Changes to a nanobody against an Anneissia japonica protein, and what they are predicted to do

The target is the 52 kDa repressor of the inhibitor of the protein kinase-like from Anneissia japonica, possibly one domain of it: MPLYCEAVGCTNNSRMKNKPRFFRFPNNNAVLRQKWIAACRRKNADGSKWNPTGRNVYLCTKHFITGKAMKRLVEQDHPDSVPSIFKFNPTNEEMNRQKITRYNSAKEREQTKVKQTKGKRLAVRENRKKKQQQKLG
The starting binder is a nanobody, numbered here sequentially along its chain: QVQLQESGGGLVQPGGSLRLSCAASGSTSSILEMGWYRQVPGKERELVATILSNGEAFFADSARGRFTISRGNAKNTVYLQMNNLKPEDTAVYYCWSRGFSPGSPATWGQGTQVTVSS

Structure prediction before any mutation:
Amino acid sequence: MPLYCEAVGCTNNSRMKNKPRFFRFPNNNAVLRQKWIAACRRKNADGSKWNPTGRNVYLCTKHFITGKAMKRLVEQDHPDSVPSIFKFNPTNEEMNRQKITRYNSAKEREQTKVKQTKGKRLAVRENRKKKQQQKLG
Amino acid sequence: QVQLQESGGGLVQPGGSLRLSCAASGSTSSILEMGWYRQVPGKERELVATILSNGEAFFADSARGRFTISRGNAKNTVYLQMNNLKPEDTAVYYCWSRGFSPGSPATWGQGTQVTVSS
């Protein structure tokens, strides 16, 4: 069955010649799924909140800054964990790139903290060994 | 099923204006959005403007400020008012629509030619 992008104004589908990638709405993370639904800003014909319940609802690559949906729990802070590029939003490519840069910098700082904590633990362990060796004398 | 019929294309000088019309028939209560794409030969279709059933309108950057989109009586006809036309606006303009149901394919009209040349 062909895949169709659900975003307003987007006619991308999986049968087109230069087809983009498609990403399913999260089925196993209800909180994230609701964020995707809210981001689409769609309503039903009667004006009620759009809440698609099927498992096969998709958005294409064009609605994500990097072109990839970041749906893993460890990626919750990534700007592409929720789609953000839509015709009803002002597009600012530089601001979007800075969001990705800030995310990557924060992840690098987190990894540096982990390495520094390990270094401090190793230094403390080495000092304990030196003190124990001095006592054995 | 929804059927779409465009009209209003033609030849116009740079700086001129045209008004495109698109009439929808069939299952029109199921329409979430209607709008316009355009296509230059050898290139993919590109969005020009779309209007939702609630009246909200959205535009490609190339159209913003020069084009307006509106719905007529009974909300089954959509109009694209194109002002300050430029040669790069020359294309076949296709009306399209999409329904409320997830996974619904776009429906397309047959197209109307817009030519902007001196």
């Amino acid at each position: 069955m062909p895949l169709y992008c659900e975003a307003v104004g987007c006619t991308n589908n999986s049968r087109m010649k230069n087809k983009p990638r498609f990403f399913r709405f999260p089925n196993n993370n209800a909180v994230l799924r609701q964020k995707w639904i809210a981001a689409c800003r769609r309503k039903n014909a009667d004006g009620s909140k759009w809440n698609p319940t099927g498992r096969n609802v998709y958005l294409c690559t064009k609605h994500f800054i990097t072109g990839k949906a970041m749906k893993r729990l460890v990626e919750q802070d990534h700007p592409d964990s929720v789609p953000s590029i839509f015709k009803f939003n002002p597009t600012n490519e530089e601001m979007n790139r800075q969001k990705i840069t800030r995310y990557n910098s924060a992840k690098e700082r987190e990894q540096t903290k982990v390495k520094q904590t390990k270094g401090k633990r190793l230094a403390v362990r080495e000092n304990r060994k030196k003190k124990q060796q001095q006592k054995l004398g | 099923q929804v059927q779409l019929q465009e009209s209003g294309g033609g030849l116009v000088q740079p700086g001129g204006s045209l008004r495109l019309s698109c009439a929808a028939s069939g299952s029109t209560s199921s329409i979430l959005e209607m709008g316009w794409y355009r296509q230059v030969p050898g290139k993919e279709r590109e969005l020009v403007a779309t209007i939702l059933s609630n009246g909200e309108a959205f535009f490609a950057d190339s159209a913003r400020g020069r084009f307006t989109i509106s719905r007529g009586n009974a909300k089954n006809t959509v109009y694209l008012q194109m002002n300050n036309l430029k040669p790069e606006d020359t294309a076949v303009y296709y009306c399209w629509s999409r329904g409320f149901s997830p996974g619904s394919p776009a429906t397309w009209g047959q197209g109307t030619q817009v030519t902007v040349s001196s």
Both the structures and the verdicts on binding below were computed from predicted complexes; none of it was measured.

The first candidate carried Ser30Ile/Asn54Asp, the former in the binder's CDR1 and the latter in CDR2. It is predicted to bind better than the start. Residue 30 had no steady contact with the target before or after. Asn54 had none either, but Asp54 formed a salt bridge with the target's Lys43 and rested against Gly47. Nearby, the binder's Glu56 also gained salt bridges, to the target's Arg41 and Lys43. A likely reason is that a negative charge suits this basic patch, though the two changes were not separated. Both were carried forward into the new baseline.

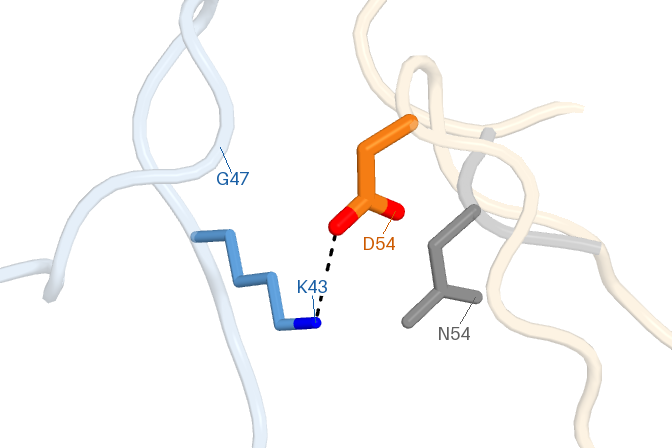
Close-up of Asn54Asp near the target's Lys43 and Gly47, with the old side chain in gray, the new one in orange and the target's residues in blue. The close-ups each come from a single predicted structure, whose polar contacts are dashed; the description keeps to bonds found in a majority of the models.

Next came Arg98Leu/Gly99Asn, neighbors in CDR3, and the modelled interaction got much weaker. In the baseline, Arg98's side chain hydrogen-bonded to the backbone of the target's Cys5, Ala7 and Cys10 and lay against Glu6, despite having the like-charged Arg42 close by. Gly99 only grazed Arg42. The variant's placement was too uncertain to read new contacts from. Leucine cannot make arginine's hydrogen bonds, which probably contributed. The baseline stayed as it was.

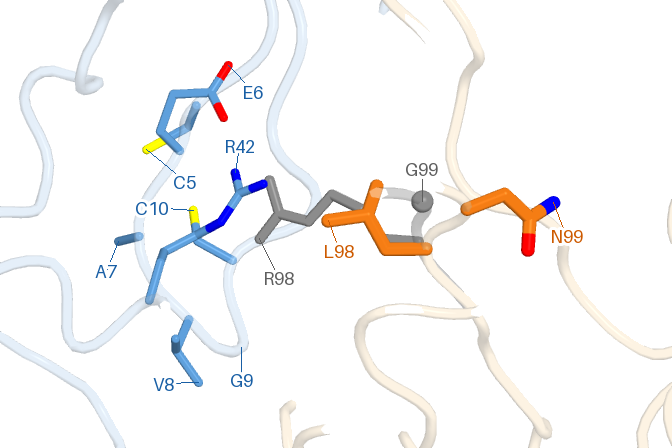
Close-up of Arg98Leu/Gly99Asn, laid onto the baseline's pose, with the target's Cys5, Glu6, Ala7, Cys10 and Arg42.

The third candidate, Trp96Leu/Arg98Lys, also changed CDR3. It is a far poorer predicted binder than the baseline. Trp96 had sat against the target's Gly9 and Thr11; Leu96 kept only Thr11. Lys98 held the hydrogen bonds to the backbone of Cys5, Ala7 and Cys10 but lost the contact with Glu6. Farther off, Glu56 lost its salt bridges to Arg41 and Lys43. Leucine's smaller, non-aromatic side chain may cover less of the target, but the pair cannot be untangled. The baseline was kept.

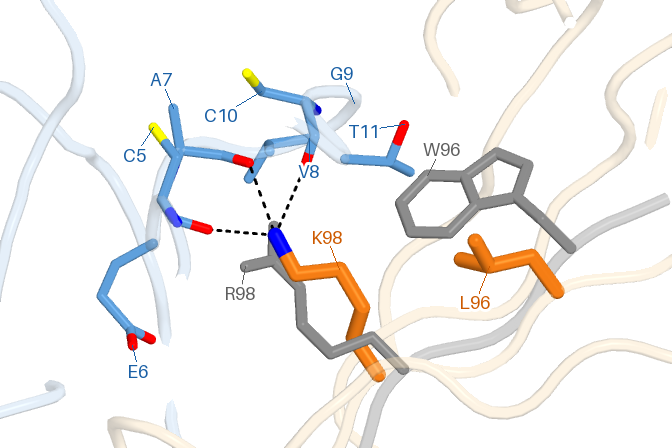
Close-up of Trp96Leu/Arg98Lys with the target's Cys5, Glu6, Ala7, Gly9, Cys10 and Thr11.

Phe59Ile/Ala106Met followed, in CDR2 and CDR3 respectively, and predicted affinity fell sharply. Phe59 had made only marginal contact with the target's Lys87 and Phe88, and Ile59 made none that lasted. Met106 kept Ala106's contact with Thr11 and added Tyr4. The larger side chain therefore gained local contact while the complex got worse overall. Glu56's salt bridges to Arg41 and Lys43 disappeared as well, a loss that may matter more than the gain at Tyr4. Neither change was carried forward.

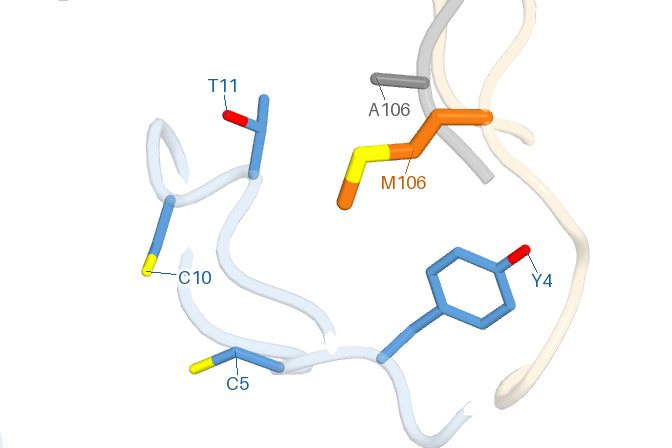
Close-up of Ala106Met with the target's Tyr4, Cys5, Cys10 and Thr11.

With Leu52Phe/Phe100Ala, in CDR2 and CDR3, the candidate is predicted to bind worse than the baseline, though not drastically so. Leu52 had touched the target's Val8 and Lys43; Phe52 kept Val8 alone. Phe100 had packed against Asn44 and Ala45, with its backbone hydrogen-bonded to Arg42, whereas Ala100 merely brushed Arg42 and Ala45. Alanine's small side chain offers less surface, a plausible part of the decline. The baseline did not change.

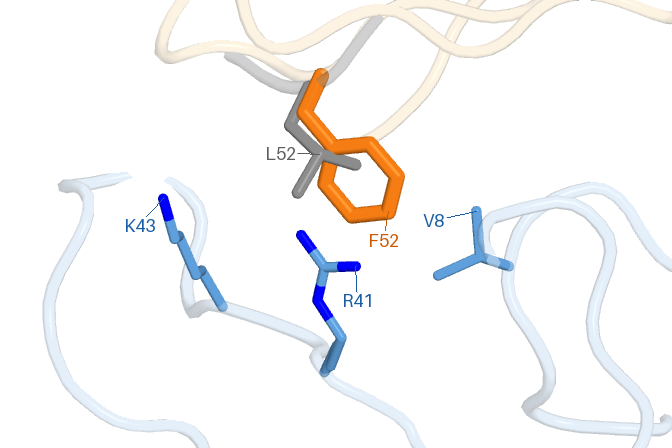
Close-up of Leu52Phe with the target's Val8, Arg41 and Lys43.

The same two positions changed again in Leu52Val/Phe100Leu, and again the modelled interaction was weaker than the baseline's. Val52, like Phe52 before it, touched Val8 but not Lys43. Leu100 had no steady contact with the target. New contacts did appear, including a salt bridge from the binder's Glu33 to Arg42, but Glu56 lost its own to Lys43. Loss of the aromatic ring at position 100 may have contributed. The baseline stood.

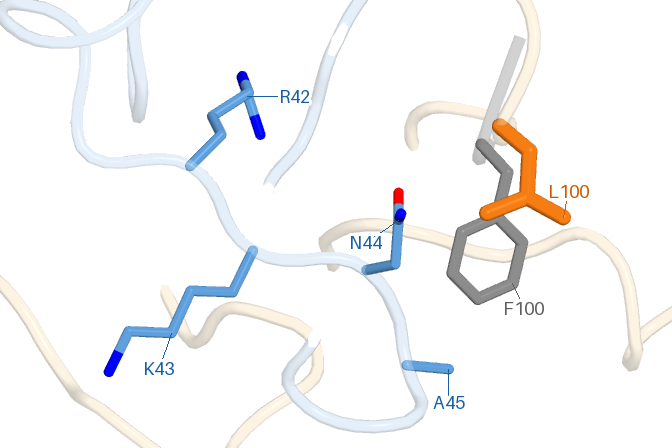
Close-up of Phe100Leu with the target's Arg42, Lys43, Asn44 and Ala45.

Phe58Asp/Gly103Glu, in CDR2 and CDR3, is predicted to bind far worse than the baseline. Phe58 had packed against the target's Val8, Arg41 and Phe88, and the backbone of Gly103 had hydrogen-bonded to Glu6. The model gave no trustworthy arrangement for the variant. Asp58 puts a charge where an aromatic side chain had met largely greasy neighbors, and Glu103 brings a negative charge toward the target's negative Glu6; either could have hurt. The baseline remained.

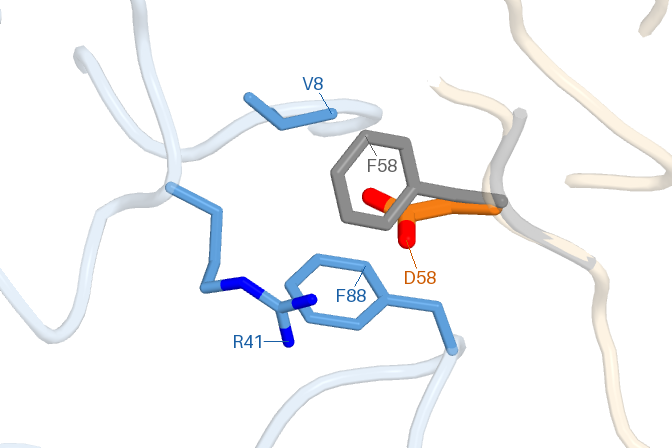
Close-up of Phe58Asp, laid onto the baseline's pose, with the target's Val8, Arg41 and Phe88.

In Thr50Tyr/Phe100Trp, CDR2 and CDR3 each received a larger aromatic residue, and the result was a much poorer predicted binder. Yet the direct contacts grew: Tyr50 packed against the target's Val8, Gly9 and Lys87, where Thr50 had only grazed the first two, and Trp100 kept Phe100's contacts and added Lys43. Elsewhere, Leu52 lost its contact with Lys43, and Glu56 its salt bridge there. The added bulk may have disturbed those neighbors, but the contacts do not fully account for so large a drop. The baseline was retained.

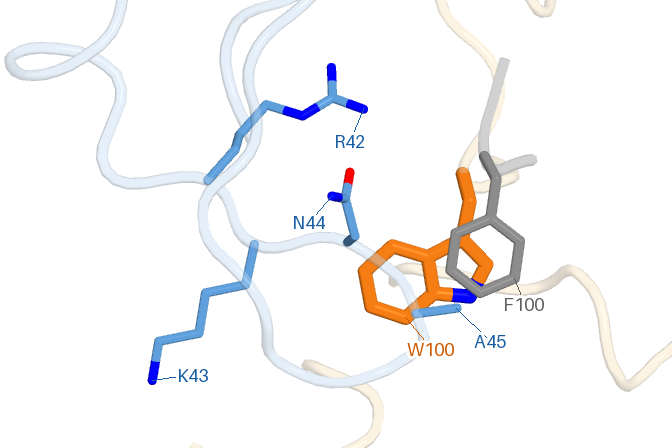
Close-up of Phe100Trp with the target's Arg42, Lys43, Asn44 and Ala45.

Phe58Thr/Ser104Thr came next, again in CDR2 and CDR3, and predicted affinity was far below the baseline's. Thr58 still touched the target's Phe88 and picked up Lys87, but lost Val8 and Arg41. Residue 104 grazed Tyr4 both before and after. Glu56's salt bridge to Arg41 was also gone. Threonine is smaller than phenylalanine and not aromatic, so it probably fills this spot less well. Nothing was carried forward.

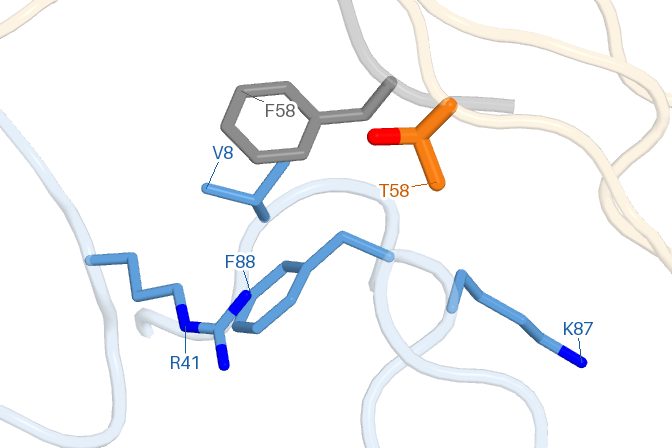
Close-up of Phe58Thr with the target's Val8, Arg41, Lys87 and Phe88.

The candidate with Ser29Leu in CDR1 and Gly103Asn in CDR3 is predicted to bind better than the baseline. Residue 29 had no steady contact with the target in either form. At position 103, the backbone hydrogen bond to Glu6 survived, and the new side chain hydrogen-bonded to the backbone of Pro2 and Tyr4 and packed against Tyr58. Glycine has no side chain to offer, so asparagine's polar one is the likelier source of the gain, though Ser29Leu was not tested alone. Phe100, meanwhile, lost its hydrogen bond to Arg42 and its contact with Ala45. Both changes joined the baseline.

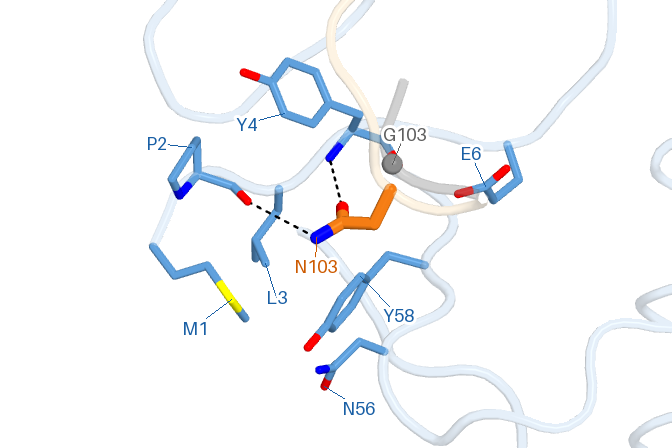
Close-up of Gly103Asn with the target's Pro2, Tyr4, Glu6, Asn56 and Tyr58.

Against this new baseline, Glu33Arg/Phe58Ser, in CDR1 and CDR2, made the modelled interaction much weaker. Glu33 had packed against the target's Val8 and hydrogen-bonded to the backbone of Gly9; Phe58 had covered Val8, Arg41 and Phe88. The variant's pose was too unsure to show what replaced them. Arg33 would reverse the charge near a basic part of the target, and Ser58 is small and polar, so both are plausible contributors. The baseline stayed put.

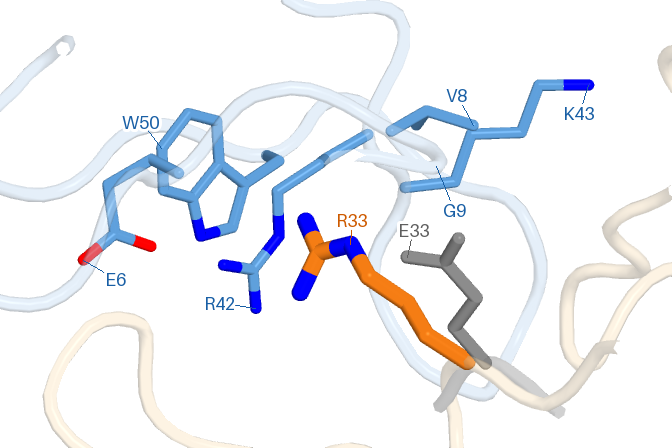
Close-up of Glu33Arg, laid onto the baseline's pose, with the target's Val8, Gly9, Arg42 and Lys43.

Arg98Trp/Ser104Ile, both in CDR3, is a far poorer predicted binder. Arg98 had hydrogen-bonded to the backbone of the target's Cys5, Glu6, Ala7 and Cys10, while Ser104 had just grazed Tyr4. Again no reliable pose emerged. Tryptophan is large but cannot replace arginine's several hydrogen bonds, a probable factor. The changes were dropped.

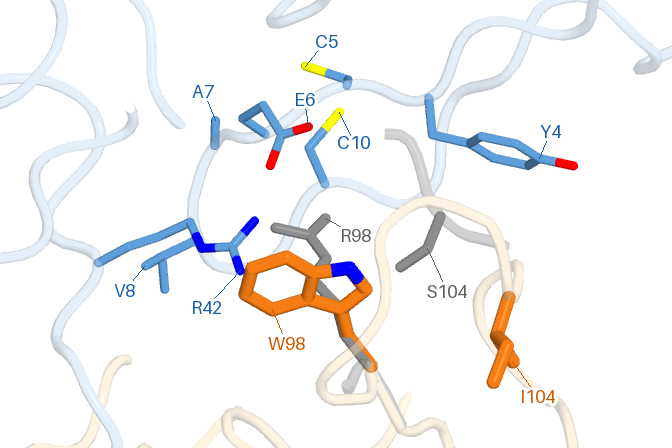
Close-up of Arg98Trp/Ser104Ile, laid onto the baseline's pose, with the target's Tyr4, Cys5, Glu6, Ala7, Cys10 and Arg42.

Leu32Glu/Phe100Ala paired a CDR1 change with one in CDR3, and predicted affinity rose above the baseline's. Leu32 had packed against the target's Asn44 and Ala45; Glu32 kept both, added Lys43 and formed a salt bridge with Arg42. Phe100 had by now been only grazing Arg42, whereas Ala100's backbone hydrogen-bonded to Arg42 and Trp50 and its side chain met Asn44. The new negative charge beside basic residues is a reasonable explanation, but the pair was not split. Phe100Ala had appeared earlier in a weaker candidate, with a different partner and baseline. Both changes were carried forward.

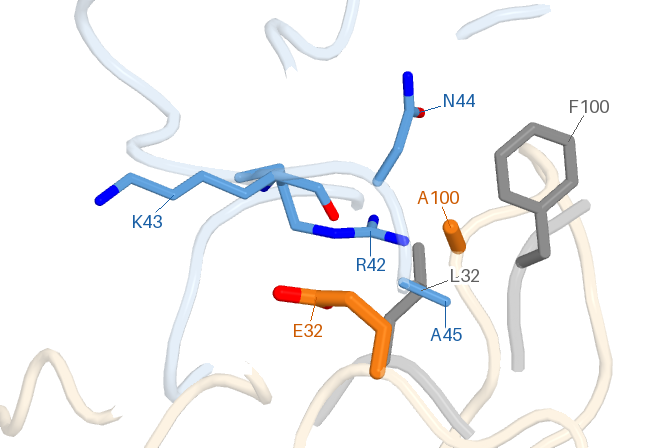
Close-up of Leu32Glu/Phe100Ala with the target's Arg42, Lys43, Asn44 and Ala45.

Phe58Ser/Ser104Asn, in CDR2 and CDR3, is predicted to bind far worse than the updated baseline. Phe58 still covered the target's Val8, Arg41 and Phe88, and Ser104 still only grazed Tyr4. No dependable contacts could be read for the variant. As with threonine at position 58, a small polar side chain probably cannot replace the phenylalanine. The baseline held.

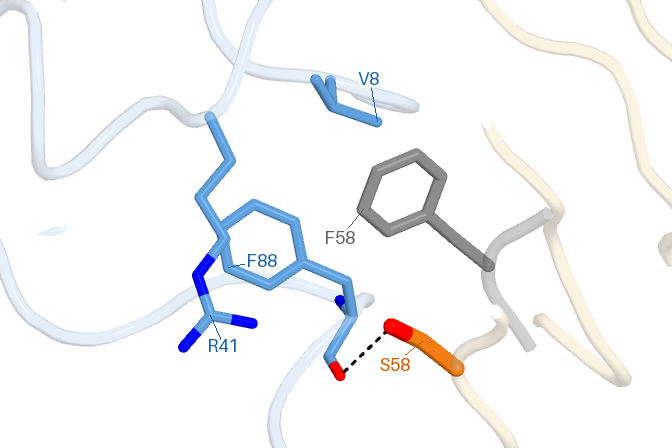
Close-up of Phe58Ser with the target's Val8, Arg41 and Phe88.

For Phe59Val/Arg98Asn, in CDR2 and CDR3, the modelled interaction was again much weaker. Phe59 had only marginal contact with the target's Lys87 and Phe88, whereas Arg98 hydrogen-bonded to the backbone of Cys5, Glu6 and Ala7 and packed against Arg42. The new pose was not reliable. Asparagine is polar but shorter than arginine, and may not reach the same partners. Neither change was kept.

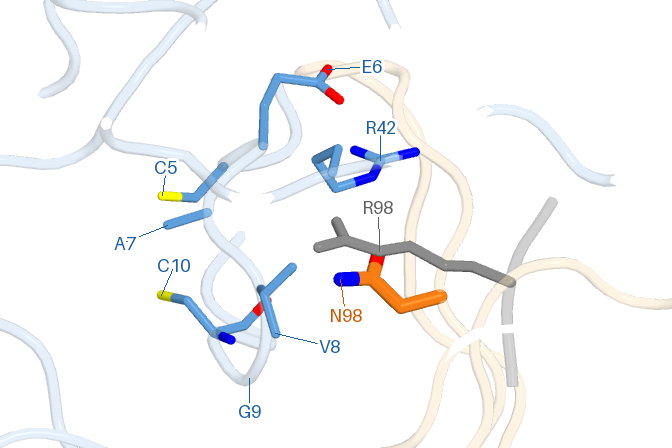
Close-up of Arg98Asn, laid onto the baseline's pose, with the target's Cys5, Glu6, Ala7 and Arg42.

Phe58Glu/Arg98Met altered two heavily engaged positions, in CDR2 and CDR3, and predicted affinity dropped steeply. The baseline contacts were those already described for Phe58 and Arg98, and the variant's placement was too doubtful to compare. Glu58 swaps an aromatic side chain for a charged one, and Met98 lacks arginine's charge and hydrogen bonding; the two effects cannot be told apart. The baseline was unchanged.

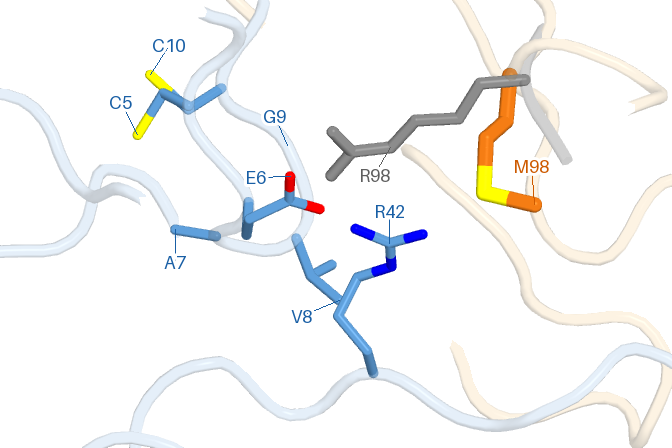
Close-up of Arg98Met, laid onto the baseline's pose, with the target's Cys5, Glu6, Ala7 and Arg42.

Glu56Asp/Pro105Phe, in CDR2 and CDR3, left predicted binding about level with the baseline. Asp56 kept the salt bridge to the target's Lys43 but lost the one to Arg41, perhaps because its side chain is shorter. Phe105 lost Pro105's contact with Tyr4, which the neighboring Ala106 picked up. These small exchanges fit an even result. With no gain, the changes were not adopted.

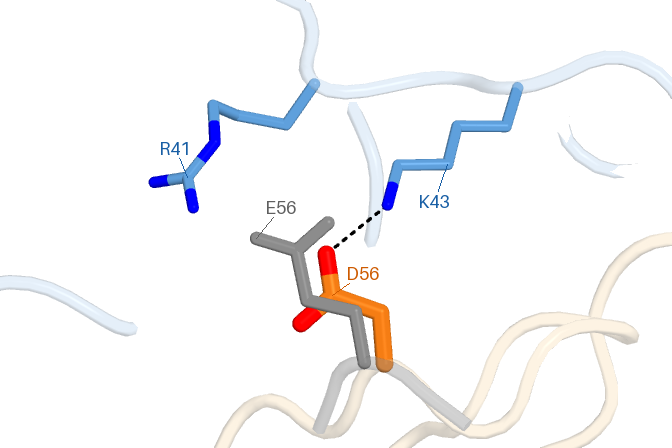
Close-up of Glu56Asp with the target's Arg41 and Lys43.

The best design overall is therefore the baseline set by Leu32Glu/Phe100Ala, which also carries Ser29Leu, Ser30Ile, Asn54Asp and Gly103Asn. It is predicted to bind far better than the start, with a confidently modelled interface: QVQLQESGGGLVQPGGSLRLSCAASGSTLIIEEMGWYRQVPGKERELVATILSDGEAFFADSARGRFTISRGNAKNTVYLQMNNLKPEDTAVYYCWSRGASPNSPATWGQGTQVTVSS

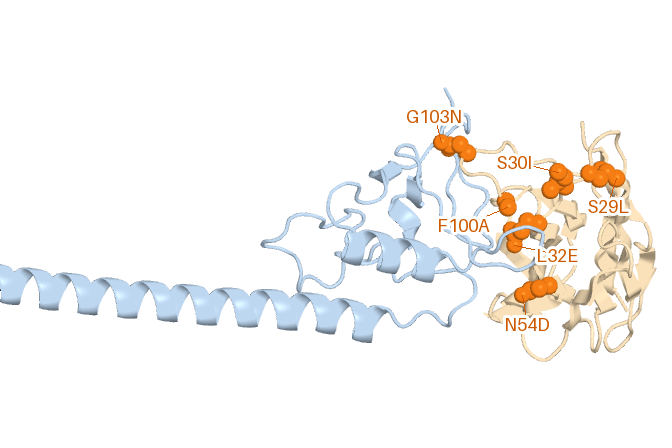
The whole final complex, with the target in pale blue, the binder in pale orange and the side chains that differ from the start as orange spheres.

Taken together, the predictions favor a binder that answers this target's basic patch, Arg41, Arg42 and Lys43, with negative charge. In the final model, the binder's Glu32, Asp54 and Glu56 all do so. Aspartate at 56 appeared tolerable, at least alongside Pro105Phe.

They also favor keeping arginine at binder position 98, where it hydrogen-bonds to the target's backbone around Cys5 to Ala7. Leucine, lysine, tryptophan, asparagine and methionine all accompanied large drops, although each came with another change. Lysine kept several of the hydrogen bonds, so positive charge alone did not secure a good result.

Binder position 58 seems to want a large aromatic side chain against the target's Val8, Arg41 and Phe88. Aspartate, glutamate, serine and threonine there all coincided with large drops, again never alone. Phe59 is also best left in place, with less certainty, since its direct contacts are slight.

At position 103, asparagine's polar side chain looks useful for reaching the backbone near the target's Tyr4, while glutamate, facing Glu6, looks risky. Leu52 is a cautious keep, as both replacements came in weaker pairs. Position 100 depends on its surroundings: alanine appeared in both a weaker and a stronger candidate, and tryptophan added contacts without a predicted benefit. More contact at one position, then, is no guarantee of a better complex.